Mutating a helical minibinder against a plant DUF547 domain

The surface this binder covers is a patchwork of helices, loops and short strands, rich in aliphatic and aromatic side chains and dotted with charges. It belongs to a DUF547 domain-containing protein from flowering plants (Mesangiospermae). The binder, 93 residues long, lays two helices across it.

Target sequence: MVIHAVIRSGSPEGIMDRKFFSEFQYIVGGHPYSLSNIKNGIIRNNRRPPYSLVKPFGSGDNRLELVLPKVNPLIHFGLCDGTKSSPTVKFFSPQGIETELRTAAREFFQGIGMEVDLDKRTVHLTRIIKWFSSDFGQEKEILKWLMSYLNATKAGLLSHLLSDGGPVSISYKDYDWSVNS

Starting binder: DEIIKKIKKKKKKKTKKIIILKLKNLKTLVSGIAHIITSDLKKEIKIVKKNKKIDKEKKKEIVQDLKEKIKVIKNIAKEIKEALKKEIKKIKK

Modelled complex:
Amino acid sequence: MVIHAVIRSGSPEGIMDRKFFSEFQYIVGGHPYSLSNIKNGIIRNNRRPPYSLVKPFGSGDNRLELVLPKVNPLIHFGLCDGTKSSPTVKFFSPQGIETELRTAAREFFQGIGMEVDLDKRTVHLTRIIKWFSSDFGQEKEILKWLMSYLNATKAGLLSHLLSDGGPVSISYKDYDWSVNS
Amino acid sequence: DEIIKKIKKKKKKKTKKIIILKLKNLKTLVSGIAHIITSDLKKEIKIVKKNKKIDKEKKKEIVQDLKEKIKVIKNIAKEIKEALKKEIKKIKK
């Protein structure tokens, strides 16, 4: 929390984003919820936010009844935080949501979300995957899962690295918290 | 000193626009995710009804429980959507 807040204070929206996301509350079904509660508590199956030691809702919390039973890892590419390193703003329809989330992930990984460095045998990934690693699984499985979201160029580069028997490392990109105009 | 005040005012106005977009983004995502989960639960109900290994009375119990979960999830999504809609209107003022 404190480390995350310090990093965000370096952007124009730093302190405001933290208060807006974590401190402002909305009454839903007679109980207060922050946007962090809605994202991490309800949509992410009550999983800990990044850098948090605790789950959004503790045992005995009445709000546990509202927690959704499954986490869709693609939500992270459909939520904009307004920074240069985040996905662009998206709006979803109930009937199209699955295709729209896949498209959002493809757009993100074909753009700033992933790069292959053949010389260093390194895949440079968005830090979003590191922050929410419990939603994505093991690093080896992440690279295989990622393949279906890449354009032909990036998919070919990654396939080459994975198939030639040498080691492949993952490096997580620095996150640019500056506001995306 | 005047220049700083103008920069802060413009920054505050831009921040409101970004917050509204984030709230609309989250509002539509909540509705979409709730739809995915309730659709999966409806498929599960179909599977349970077709399973000949499950006692008839047990089937009724499982199906009713799944239907109640669907109702709860739809209500959660509705209430979150309405709360976010109210906040968007409040910020636009």

Every structure and outcome here comes from computation, with nothing measured at the bench. Each round mutates the best design so far, called the parent, and is judged against it.

Round 1. With Leu21→Ile in the binder's first helix, the modelled interface deteriorates. Leucine rests against the target's Val89, while the variant has no reliable placement. Isoleucine is just as greasy but branches at the beta carbon, next to the backbone, so shape or helix preference may be the problem. Leu21 stays.

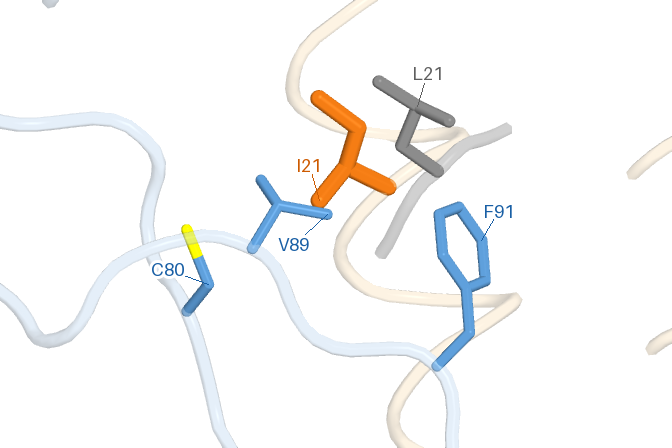
Leu21→Ile near the target's Val89 and Phe91, with the old side chain in gray, the new one in orange and target residues in blue. Here and below, any dashes link polar atoms that lie close in one sampled model; some don't hold up in repeat predictions, and the text doesn't count them.

Round 2. Glu79→Val, in the second helix, makes the modelled interface deteriorate sharply. Glutamate hydrogen-bonds to the backbone of the target's Gly29, and the valine variant cannot be positioned with confidence. A beta-branched side chain may sit badly so close to that loop. The mutation is dropped.

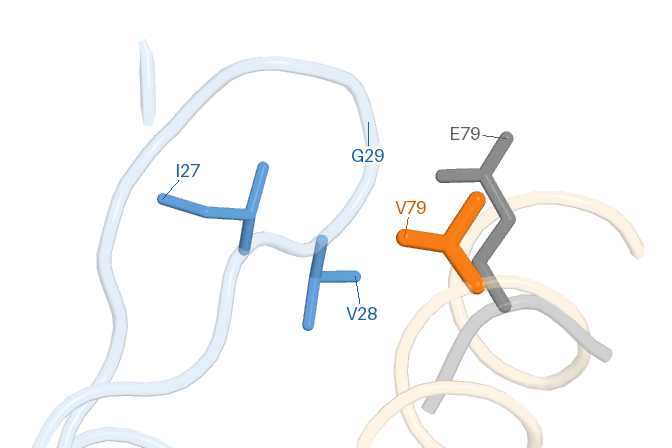
Glu79→Val overlaid on the parent's pose, beside the target's Val28 and Gly29.

Round 3. Further along that helix comes Glu87→Val, and the modelled interface deteriorates. Valine touches the target's Tyr26 as glutamate does, and the binder's Glu79 and Ala83 even gain contacts with the target's Val28 and Tyr26, respectively. The contacts do not explain the decline. The parent stands.

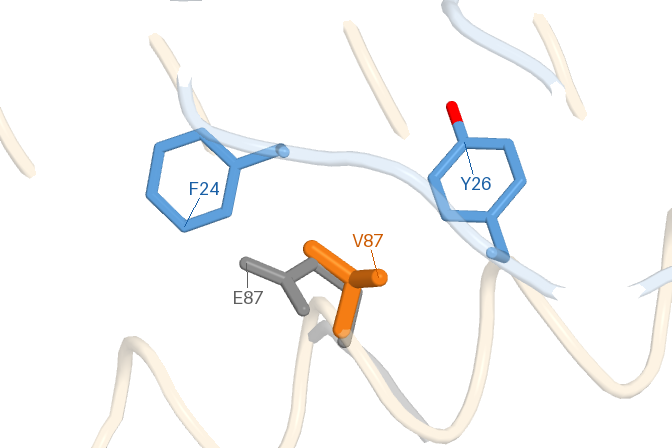
Glu87→Val beside the target's Phe24 and Tyr26.

Round 4. Glu2→Lys and Ile36→Leu arrive together, and the modelled interface improves. Position 2 has no lasting contact with the target in either form. At position 36, isoleucine lies against the target's Ile97 and Glu98, leucine against Glu98 alone. Leucine generally suits a helix better, but the contacts show no clear gain and neither mutation can be credited separately. Both enter the new parent.

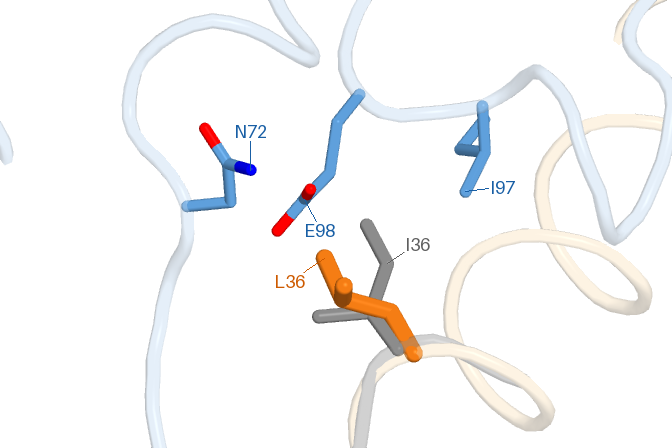
Ile36→Leu near the target's Ile97 and Glu98.

Round 5. After Ile33→Trp, the modelled interface deteriorates badly. Isoleucine, in the first helix, meets the target's Ile75, whereas the tryptophan variant finds no convincing pose. The large indole ring probably needs more room than this site offers. Ile33 is kept.

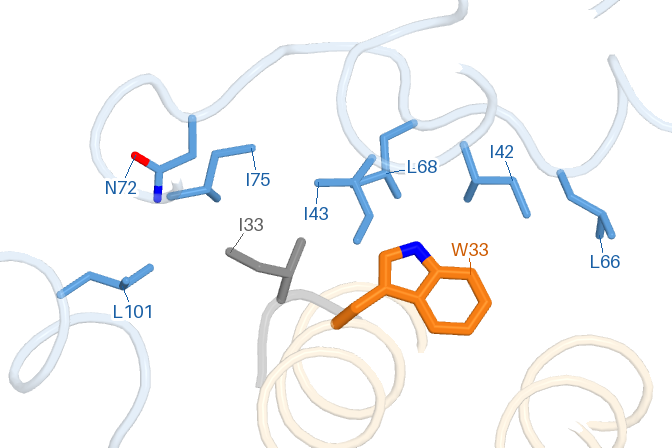
Ile33→Trp among the target's Ile42, Ile43, Leu68 and Ile75.

Round 6. The mutation is Ile80→Asp, and the modelled interface deteriorates by a wide margin. From the second helix, isoleucine nestles against the target's Val28, Ile38 and Ile42. With aspartate, the binder's placement becomes uncertain. A carboxylate there would likely shed its water with no polar partner to compensate. The isoleucine stays.

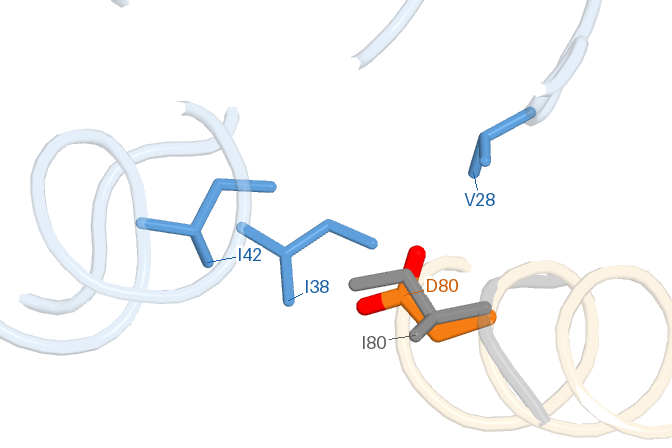
Ile80→Asp superimposed on the parent's pose, with the target's Val28, Ile38 and Ile42.

Round 7. Ile19→Lys, in the first helix, leaves the modelled interface essentially unchanged. Both side chains lean on the target's Phe20. Lysine's hydrocarbon stem can plausibly stand in for isoleucine while its charged tip stays in water. With nothing gained, the parent keeps Ile19.

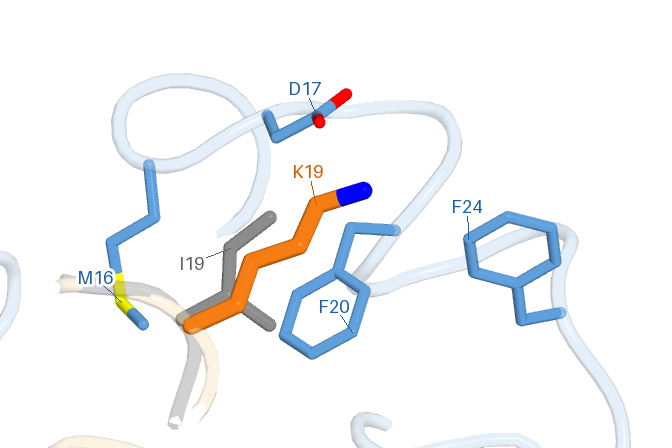
Ile19→Lys near the target's Met16 and Phe20.

Round 8. With Leu29→Asn, the modelled interface deteriorates severely. Leucine reaches from the first helix into a cluster formed by the target's Ile75, Leu79 and Phe92, and the variant has no dependable pose. Asparagine is roughly similar in outline, but its polar amide is presumably a poor substitute for hydrocarbon here. It is discarded.

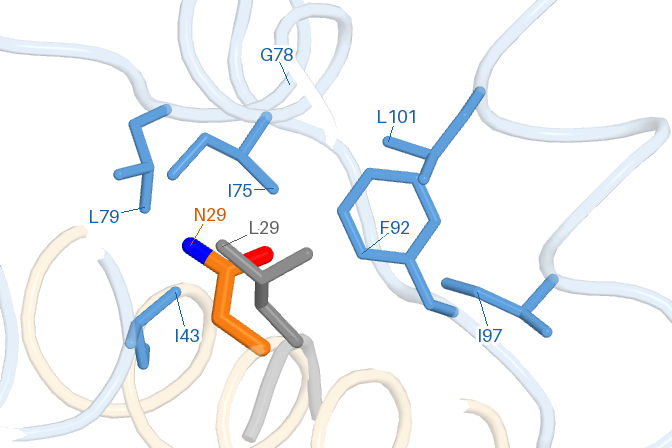
Leu29→Asn laid over the parent's pose, facing the target's Ile75, Leu79 and Phe92.

Round 9. Asn25→Leu is paired with Glu79→Trp, and the modelled interface deteriorates greatly. The binder's Asn25 hydrogen-bonds to the backbone of the target's Gly78, Cys80 and Lys90, and in this parent its Glu79 rests on the target's Gly29. The double mutant cannot be placed reliably. Leucine's side chain cannot make those bonds, and tryptophan may crowd the glycine, so either could be responsible. Neither is retained.

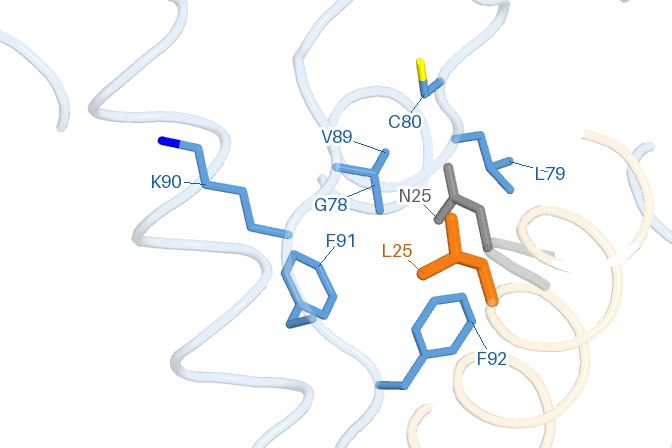
Asn25→Leu beside the target's Gly78, Cys80 and Lys90.

Round 10. On Glu79→Ala, the modelled interface holds about level. Where glutamate sits against the target's Gly29, alanine only grazes Val28 and Gly29, and the binder's Leu26 loses touch with the target's Leu79. Glutamate is evidently dispensable, which suggests that valine's trouble in round 2 comes from its shape more than the missing charge. The parent carries on.

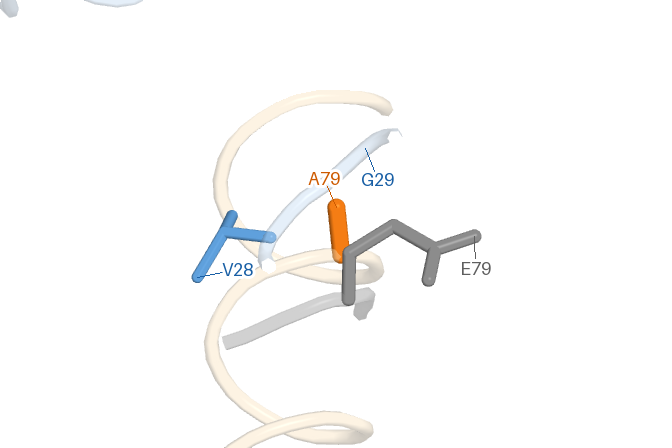
Glu79→Ala next to the target's Val28 and Gly29.

Round 11. Leu29→Ala follows, and the modelled interface deteriorates steeply. Leucine's fit against the target's Ile75, Leu79 and Phe92 gives way to an uncertain pose. Alanine is nonpolar and helix-friendly, so together with round 8 this suggests that the site needs bulk as well as hydrophobicity. Leu29 remains.

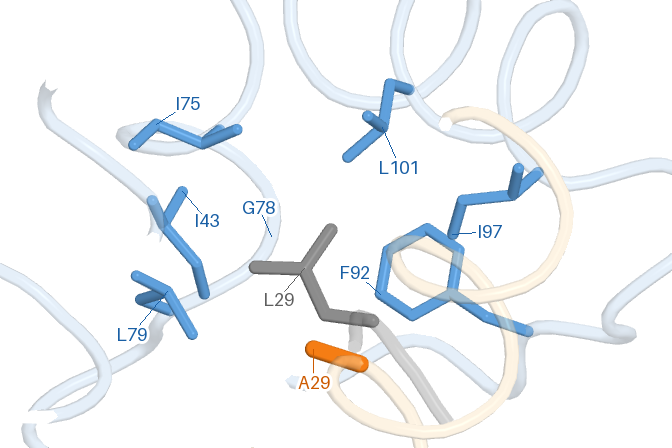
Leu29→Ala facing the target's Ile75, Leu79 and Phe92.

Round 12. With Glu79→Asp, the modelled interface improves. Glutamate touches the target's Gly29, while aspartate, one carbon shorter, settles against both Val28 and Gly29. The binder's Leu26 again loses the target's Leu79. Aspartate may be a good length for this spot, reaching further than alanine without valine's beta branch. This variant becomes the parent.

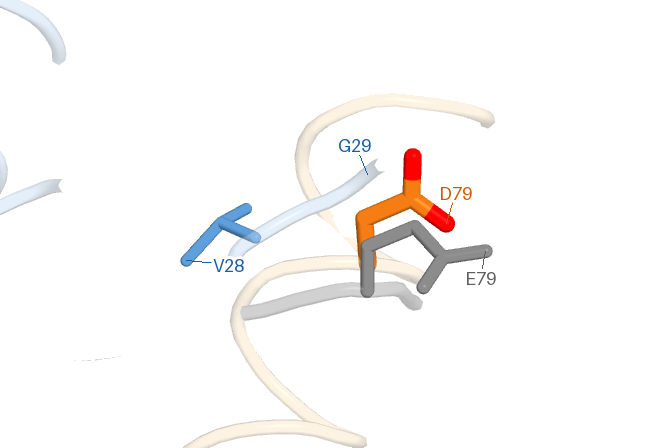
Glu79→Asp alongside the target's Val28 and Gly29.

Round 13. Asn25→Ser causes the modelled interface to deteriorate markedly. Asparagine bonds to the backbone of the target's Gly78, Cys80 and Lys90 and touches Leu79 and Val89. Serine keeps only the bond to Lys90 and rests on Phe91. Elsewhere, the binder's Leu21 and Val30 lose the target's Phe91 and Ile43, and its Asp40 loses a salt bridge to the target's Lys70. A short hydroxyl apparently cannot span the loops as an amide, both donor and acceptor, does. Asn25 stays.

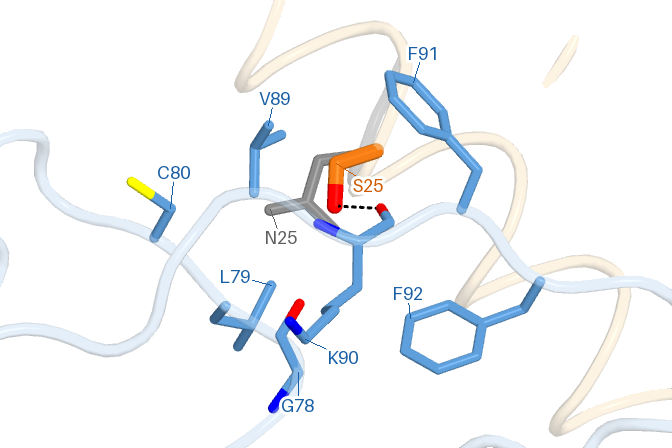
Asn25→Ser among the target's Gly78, Cys80, Lys90 and Phe91.

Round 14. Under Ile19→Val plus Leu21→Thr, the modelled interface deteriorates heavily. Position 19 gives up the target's Met16 and Phe20 and merely brushes Ile3, while position 21 shifts from the target's Phe91 to Val89. The Asp40 salt bridge goes too, as do contacts from the binder's Ile73 and Ile76. Threonine is beta-branched like the isoleucine of round 1, but the blame cannot be apportioned between the mutations. Both are dropped.

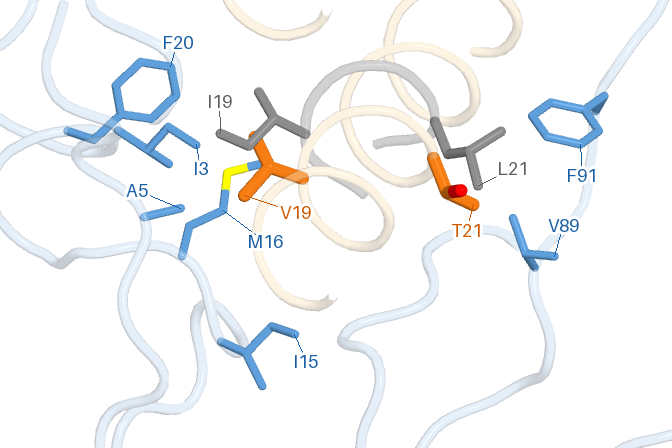
Ile19→Val and Leu21→Thr, with the target's Ile3, Met16, Phe20, Val89 and Phe91.

Round 15. With Leu23→Ala in the first helix, the modelled interface deteriorates a great deal. Leucine contacts the target's Phe20 and Leu35, while alanine makes no persistent contact. The binder's Ala83 picks up the target's Tyr26, but the losses at binder positions 21, 30 and 40 seen in round 13 recur. Leucine's bulk may help seat the whole helix, and it is kept.

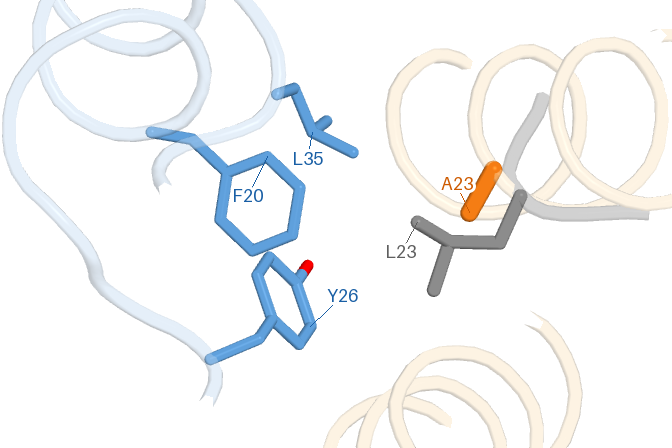
Leu23→Ala near the target's Phe20 and Leu35.

Round 16. Val72→Leu changes the second helix, and the modelled interface deteriorates. Either side chain meets the target's Leu66, but the binder's Leu23 now loses the target's Phe20. The longer side chain might nudge the binder, though the local contacts give no clear reason. Val72 remains.

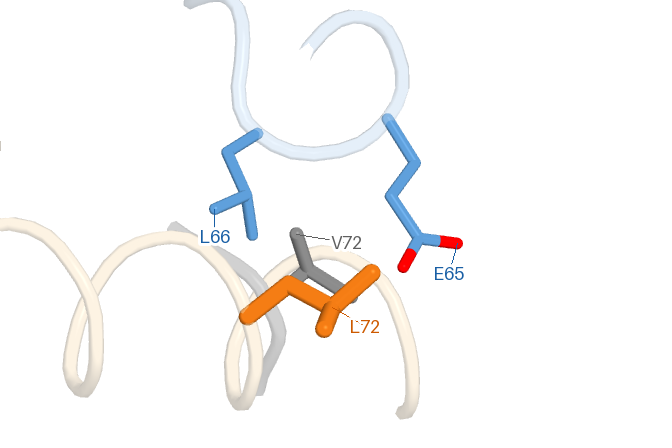
Val72→Leu beside the target's Glu65 and Leu66.

Round 17. With Glu87→His, the modelled interface improves. Glutamate touches only the target's Tyr26, whereas histidine lies against Phe20, Phe24 and Tyr26 and hydrogen-bonds to the tyrosine. The binder's Asn25, Leu26 and Ala83 gain contacts with the target's Lys90, Leu79 and Tyr26, respectively, while its Ile19 and Leu23 let go of Phe20. A flat, polar ring seems to suit this aromatic corner in a way that neither glutamate nor valine does. The mutation is adopted.

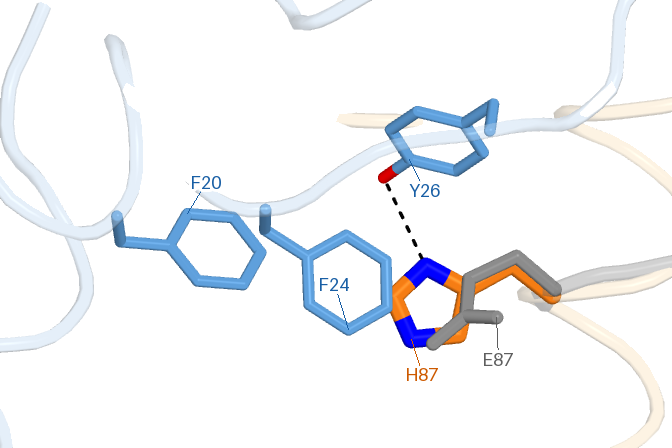
Glu87→His with the target's Phe20, Phe24 and Tyr26.

The best design overall carries Glu2→Lys, Ile36→Leu, Glu79→Asp and Glu87→His. Its modelled interface is confidently placed and greatly improved over the start.

Final binder: DKIIKKIKKKKKKKTKKIIILKLKNLKTLVSGIAHLITSDLKKEIKIVKKNKKIDKEKKKEIVQDLKEKIKVIKNIAKDIKEALKKHIKKIKK

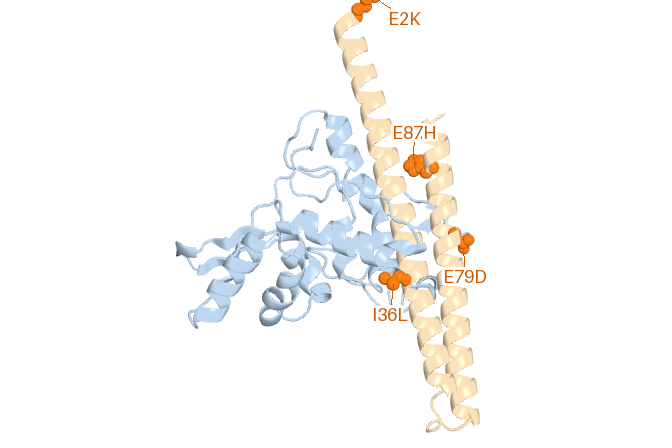
The final complex, with the target in pale blue, the binder in pale orange and side chains that differ from the start as orange spheres.

For this target, the predictions favor well-fitted aliphatic side chains at the heart of the interface: the binder's Leu29 against the target's Ile75, Leu79 and Phe92, its Ile33 against Ile75, and its Ile80 against Val28, Ile38 and Ile42. They also favor an amide at binder position 25, where asparagine ties together the backbone of the target's Gly78, Cys80 and Lys90.

Around that core, the models prefer a compact aspartate at binder position 79, by the target's Val28 and Gly29, and histidine at 87, among the target's aromatic rings. Leu21, Val72 and Leu23 on the binder are best retained, although Leu23 no longer makes steady target contact once His87 is present. Position 19 tolerates lysine, and Lys2 and Leu36 are supported only as a pair. The changes predicted to hurt are a polar or tiny residue at 29, aspartate at 80, a bulky ring at 33, shortened side chains at 23 or 25, leucine at 72, and beta-branched replacements at 21, 79 or 87.